Designing a minibinder against an exonuclease 1-like protein

The binder covers a surface of exposed strand edges, helices and loops on the exonuclease 1-like protein of Dendronephthya gigantea, where hydrophobic patches lie among charged side chains. Every structure here is modeled, and every verdict on binding is a prediction drawn from those models, not a measurement.

The target sequence is: MGISGLLPILTSKKIHLREFYGKVAAVDIHCWLHKSISIHCEDIALKRGDLTRCINSCLLFVNILNDHNITPLLVFDGRKFPLKVVNTERERVRNENLRIGLELWNRGLHNEARKHFKMGVSVGQDLISGLINECRRRKITHG

The 63-residue starting binder is: MSRRLRRIFRRARRLIRRLRRRFLSRLRGLSPAVIYDDDDDEFHAIFFDFTDDGIEFYVGSIR

A model of the two together, with the target as the first chain:
Amino acid sequence: MGISGLLPILTSKKIHLREFYGKVAAVDIHCWLHKSISIHCEDIALKRGDLTRCINSCLLFVNILNDHNITPLLVFDGRKFPLKVVNTERERVRNENLRIGLELWNRGLHNEARKHFKMGVSVGQDLISGLINECRRRKITHG
Amino acid sequence: MSRRLRRIFRRARRLIRRLRRRFLSRLRGLSPAVIYDDDDDEFHAIFFDFTDDGIEFYVGSIR
Repeated sequence: MGISGLLPILTSKKIHLREFYGKVAAVDIHCWLHKSISIHCEDIALKRGDLTRCINSCLLFVNILNDHNITPLLVFDGRKFPLKVVNTERERVRNENLRIGLELWNRGLHNEARKHFKMGVSVGQDLISGLINECRRRKITHG
Repeated sequence: MSRRLRRIFRRARRLIRRLRRRFLSRLRGLSPAVIYDDDDDEFHAIFFDFTDDGIEFYVGSIR
């Protein structure tokens, strides 16, 4: 769902980042996190324990902003321990997709497995913590 | 982080949370951001759009 989904409620203009040279940009990390786990869904679904690719993918835009002399400030969604009760049906659907994906993966049908993994993976606290630690290591302002 | 930057960040965070709440499902595939314009002490809403050719940027005004 790109910019066209916003047209009924938003007037927008395509821009180039050089228009904001020297400025400060605060960026919501939520969509970047979601995109990153989708791209690297097998790392999450197969519980490989190494989240480096997800974290690096999530932070690629920082290099783009820095290249245009724009100071990035990363806005995180909330508490490190979300308190919402997990929707049981949504969780069941996610777990079923992970199960089907694992079956396909073990049969060597990796592309089909990824289709299910994408529907089963979610952002976990270990990814959030890892991303925050990487922001600290790279001295990226966040909160 | 400087005191000025901390103030800008707090203001920006509030604006991003407002954008997220207001446009939640309509912003899927876009990452909302705000750019601070120190010339007039104002923020501009920016949306990152993921395309086949890379990442595109849009300045938005809400009707």

The binder has a long helix and three strands. Each trial changes the baseline, the best design so far, which is initially the starting binder.

Would R28Y, L30Q and D38K make the binder better? All are loop positions: binder R28 grazes the target, L30 packs on target G2, I3 and L6, and D38 forms a salt bridge with target K23. Probably not; predicted binding is worse. Binder Y28 and K38 find no steady partner, while Q30 hydrogen-bonds to the backbone of target G2 but leaves I3 and L6. Losing hydrophobic cover and reversing a complementary charge could both contribute.

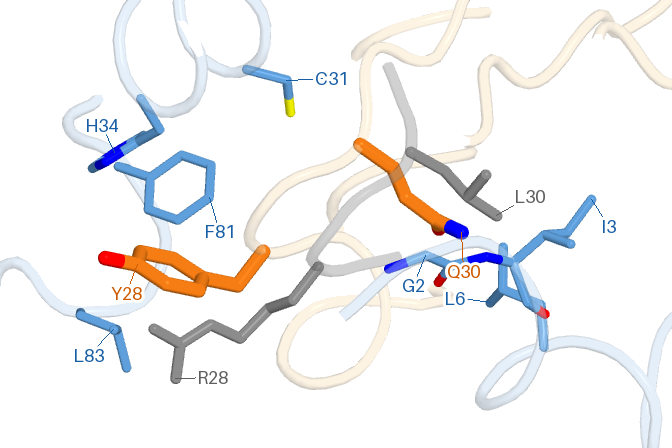
Binder L30Q and R28Y near target G2, I3, L6, C31 and H34, with old side chains gray, new ones orange and target residues blue. The close-ups each come from a single predicted structure, whose polar contacts are dashed; a bond that most other predictions lack is treated as absent in the text.

What's the likely effect of I35K and S61R? Binder I35, on the first strand, packs on target F20, K23 and A25, and loop residue S61 makes a backbone hydrogen bond with target T11. A loss in binding is predicted. Binder K35 loses target A25 and brings a positive charge near target K23, while R61 loses the bond to T11. Either could explain the decline.

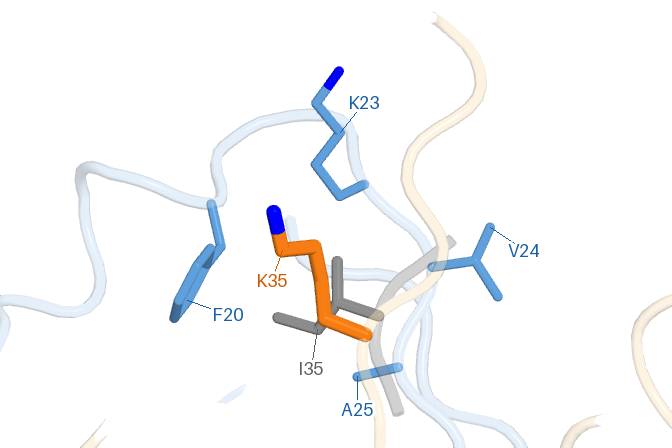
Binder I35K beside target F20, K23, V24 and A25.

If F50E and V59S were adopted, would they be worth keeping? Binder F50, on the second strand, packs on target W32 and K35. On the third strand, V59 touches target I15 and pairs with the backbone of target K13. Not especially; predicted binding barely changes, so the baseline stays. Binder E50 gives up W32 but gains a salt bridge with target K35, perhaps an even trade. Binder S59 keeps the contacts valine made.

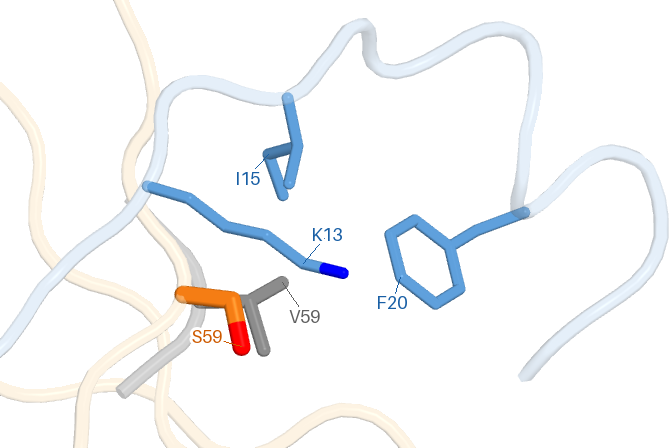
Binder V59S beside target K13, I15 and F20.

Does pairing S31A with V59S damage the interface? Binder S31, which opens the first strand, hydrogen-bonds to target W32 and the backbone of D28, and also packs on W32. V59 lies against target K13 and I15. No, binding is expected to hold, though the baseline stays. Binder A31 loses the hydrogen bonds but still touches W32, and S59 again preserves its contacts. The hydroxyl at binder position 31 seems dispensable.

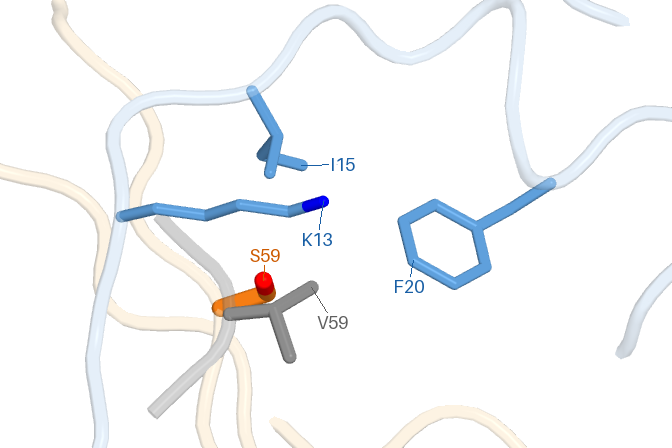
Binder V59S with target K13, I15 and F20 around it.

Would I16Y, D38E and I55F make the binder better? Binder I16, in the helix, packs on target A26, V27, D28 and V75. D38 pairs with target K23, and I55, on the third strand, only brushes target I64. Probably not; the model looks worse. Binder Y16 hydrogen-bonds to the backbone of target A26 and D28 but leaves V75, and F55 reaches target L60 and I64. Binder E38 loses the salt bridge despite keeping its charge. Binder P32 also loses its backbone bond to target D28, so the bulky tyrosine may be disturbing the nearby strand pairing.

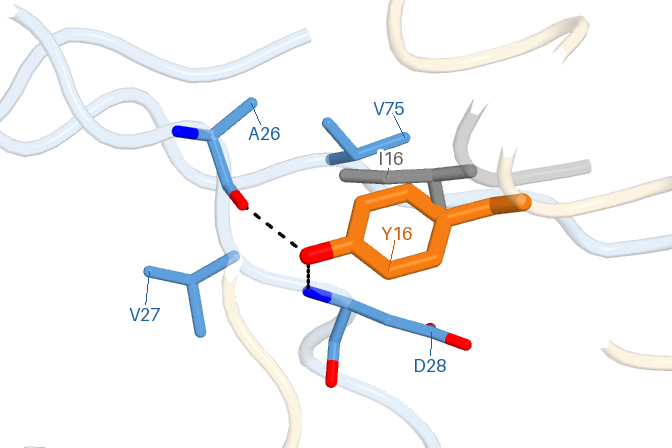
Binder I16Y beside target A26, V27, D28 and V75.

What's the likely effect of P32E and Y58A? Binder P32, on the first strand, packs on target D28 and bonds to its backbone. Y58, on the third, covers target I3, K13 and K14. Likely a loss in binding. Binder E32 loses that bond and puts a negative charge beside D28, while A58 reaches only I3. Repulsion and reduced packing are both plausible causes.

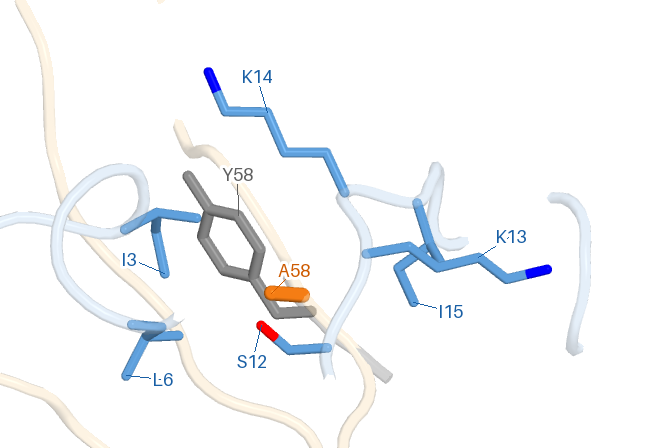
Binder Y58A near target I3, K13 and K14.

Would Y58F and G60P be worth keeping? Binder Y58 rests on target I3, K13 and K14, and G60, further along the strand, skims target L10, T11 and S12. Not especially; computed binding is about the same, and neither is kept. Binder F58 now lies on target S12 and K14, and P60 packs on L10. The ring appears able to do without its hydroxyl here.

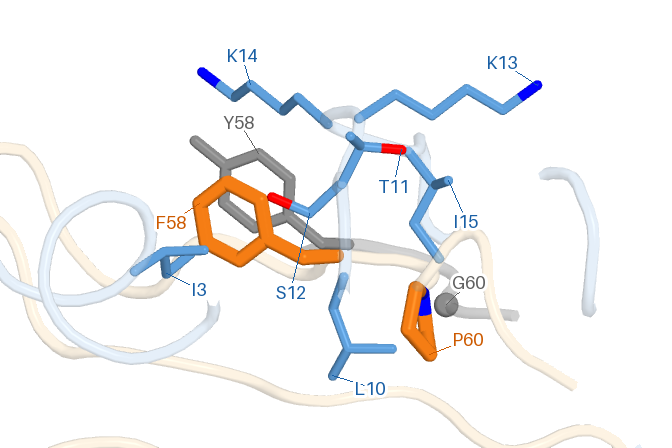
Binder Y58F and G60P near target I3, L10, S12, K13 and K14.

Do V34P, I35V and F50E damage the interface? Binder V34 pairs with the backbone of target A26, I35 packs on target F20, K23 and A25, and F50 covers target W32 and K35. Yes, binding likely suffers. Binder P34 and V35 keep their contacts and E50 again trades W32 for a salt bridge, but the helix loses some packing on target V24, L74 and T141. Since F50E was tolerated earlier, proline is a reasonable suspect: it lacks a backbone NH and tends to distort strands.

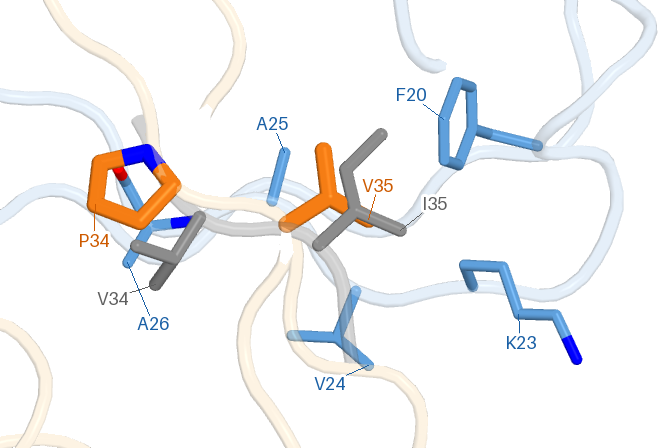
Binder I35V and V34P beside target F20, K23, A25 and A26.

Would I16L and S31A make the binder better? Binder I16 touches target A26, V27, D28 and V75, and S31 hydrogen-bonds to target D28 and W32. Probably not; predicted binding looks unchanged, and the baseline stands. Binder L16 keeps its partners except V27, and A31 still rests on W32. Leucine, similar in size and chemistry, seems an adequate substitute for isoleucine.

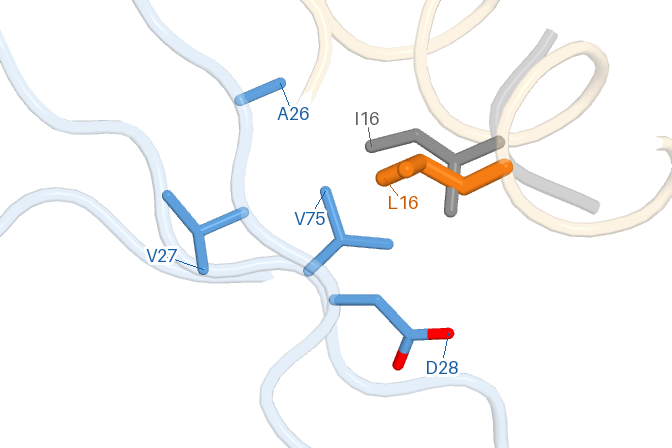
Binder I16L beside target A26, V27, D28 and V75.

What's the likely effect of F57V, Y58W and V59T, all on the third strand? Binder F57 packs on target I15 and L17, Y58 on I3, K13 and K14, and V59 on I15, with backbone bonds from F57 to I15 and from V59 to K13. A gain in binding is predicted, and all three join the baseline. Binder V57 keeps its contacts, W58 packs on I3 and K13, and T59 stays on I15 but lacks the bond to K13 in this model. Binder F48 shifts from target V27 to L65. Valine and threonine suit strands and tryptophan offers a broad face, but the contacts do not clearly explain the gain.

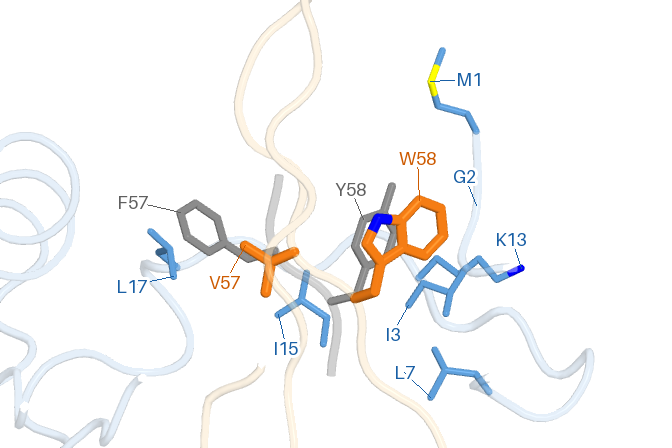
Binder Y58W and F57V near target I3, K13, I15 and L17.

If F9Y and I35V were adopted, would they be worth keeping? Binder F9, in the helix, packs on target L73 to V75 and T141 to G143, while I35 sits on target F20, K23 and A25. Yes, predicted binding improves, and both enter the baseline. Binder Y9 packs more narrowly, on L73, V75 and G143, but adds a hydrogen bond to the G143 backbone. V35 keeps its partners, and binder R17 gains a salt bridge with target D77. The new polar contacts may anchor the helix, though neither change is tested alone.

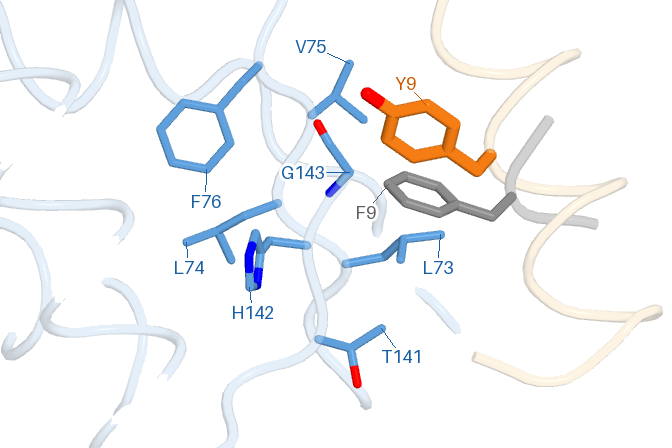
Binder F9Y beside target L73, V75, H142 and G143.

Do I8K, I16F and A33F damage the interface? In the helix, binder I8 grazes target V24 and L73, and I16 now packs on D28 and V75. A33, on the first strand, touches target V27. Yes, predicted binding falls sharply. Binder K8 remains peripheral, F16 adds target A26 and V27, and F33 spreads onto A25, W32 and L65. The added contacts do not explain the loss, but two large rings meeting around V27 may crowd the site.

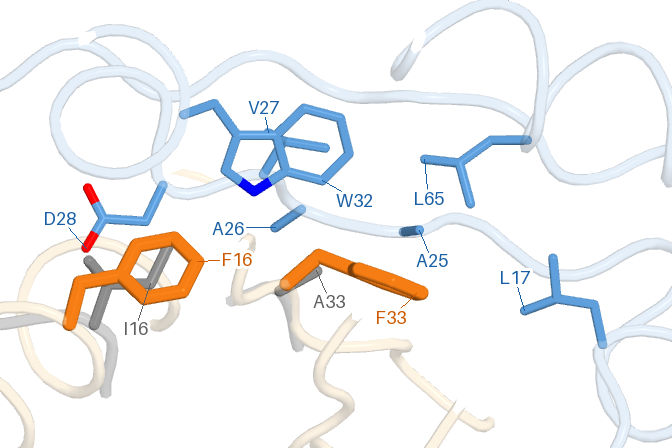
Binder I16F and A33F near target A25, V27, D28, W32 and L65.

Would F23W, Y36Q and E56F make the binder better? Binder F23, in the helix, packs on target I9. Y36 pairs its backbone with target V24, and E56, on the third strand, forms a salt bridge with target K14. Probably not; the model looks far worse. Binder W23 and Q36 keep their contacts, and F56 touches K14 without the charge pairing. That lost bridge is the clearest suspect, though it may not account for so large a drop.

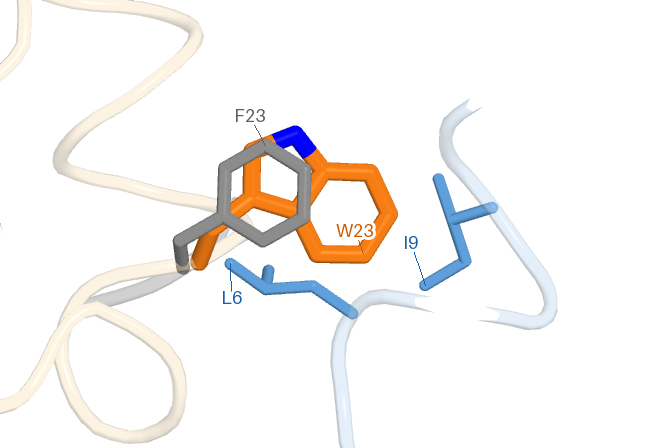
Binder F23W beside target L6 and I9.

What's the likely effect of I16M and D38L? Binder I16 packs on target D28 and V75, and loop residue D38 now only brushes target K23. A large loss in binding is predicted. Binder M16 extends to target A26 and V27, while L38 has no steady partner. The contacts say little about why, but leucine may be a poor fit for an acidic loop where aspartate could support the turn.

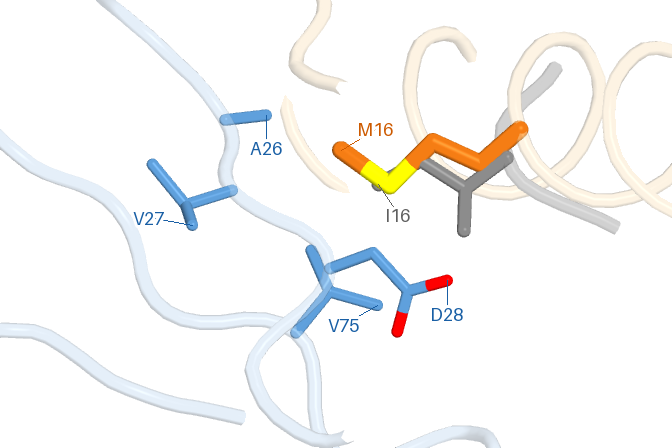
Binder I16M beside target A26, V27, D28 and V75.

Would I16M be worth keeping if it came with I55Y instead? Binder I16 lies on target D28 and V75, and I55 packs on target I64. Yes, computed binding improves, and both join the baseline. Binder M16 again covers target A26, V27, D28 and V75, and Y55 spans L17 and I64. Flexible methionine may fill its site without crowding, while the ring links two hydrophobic residues. The comparison also points to D38L as the likelier problem in the preceding trial.

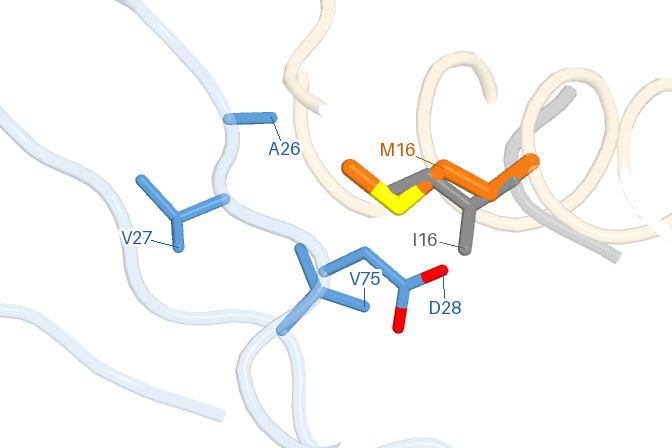
Binder I16M with target A26, V27, D28 and V75 around it.

Do A33I and S61A damage the interface? Binder A33 touches target V27, and S61 bonds to the backbone of target T11. Yes, binding is expected to suffer. Binder I33 adds target A25, but A61 loses the bond to T11, and binder F23 and R26 slip off target L10 and I9, respectively. Extra bulk at 33 or a looser loop at 61 could be responsible.

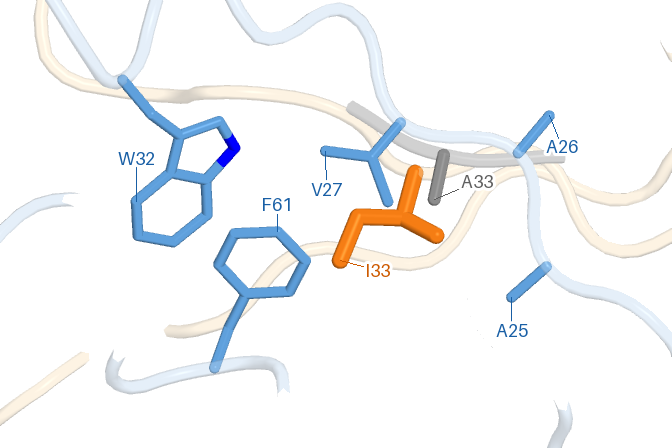
Binder A33I near target A25, V27, W32 and F61.

The best design overall carries F9Y, I16M, I35V, I55Y, F57V, Y58W and V59T. It is predicted to bind far better than the starting binder, with a confidently modeled interface.

Its sequence is: MSRRLRRIYRRARRLMRRLRRRFLSRLRGLSPAVVYDDDDDEFHAIFFDFTDDGYEVWTGSIR

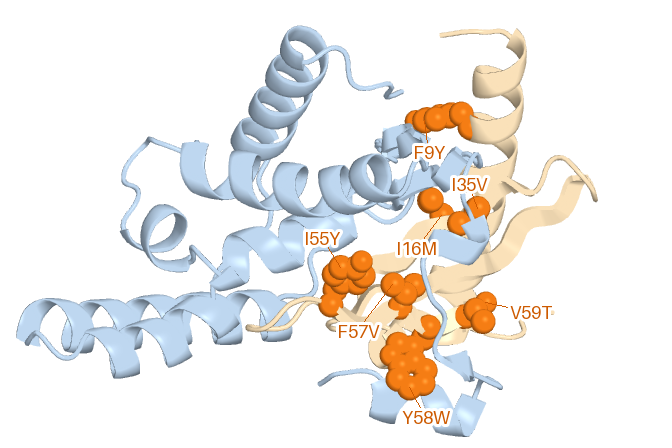
The whole final complex, with the target pale blue, the binder pale orange and side chains that differ from the start as orange spheres.

The predictions favor a binder that pairs backbones along two target edges: binder 32, 34 and 36 with target D28, A26 and V24, and binder 57, 59 and 61 with target I15, K13 and T11. Around these, they favor tyrosine at binder 9 to reach the target G143 backbone, a non-aromatic hydrophobe such as methionine at 16, alanine at 33, and valine or isoleucine at 35 against target F20. The third strand does best with tyrosine at 55 over target L17 and I64, and tryptophan at 58 flanked by valine and threonine. Binder arginines face target D28 and D77, and binder acids face K14 and K23, while binder 31 and 59 tolerate smaller side chains.

Because the changes come in groups, the warnings are inferences. The predictions disfavor rings at binder 16, bulk at 33, proline at 34, an acid at 32 and lysine at 35, as well as replacing binder L30, D38, E56 or S61.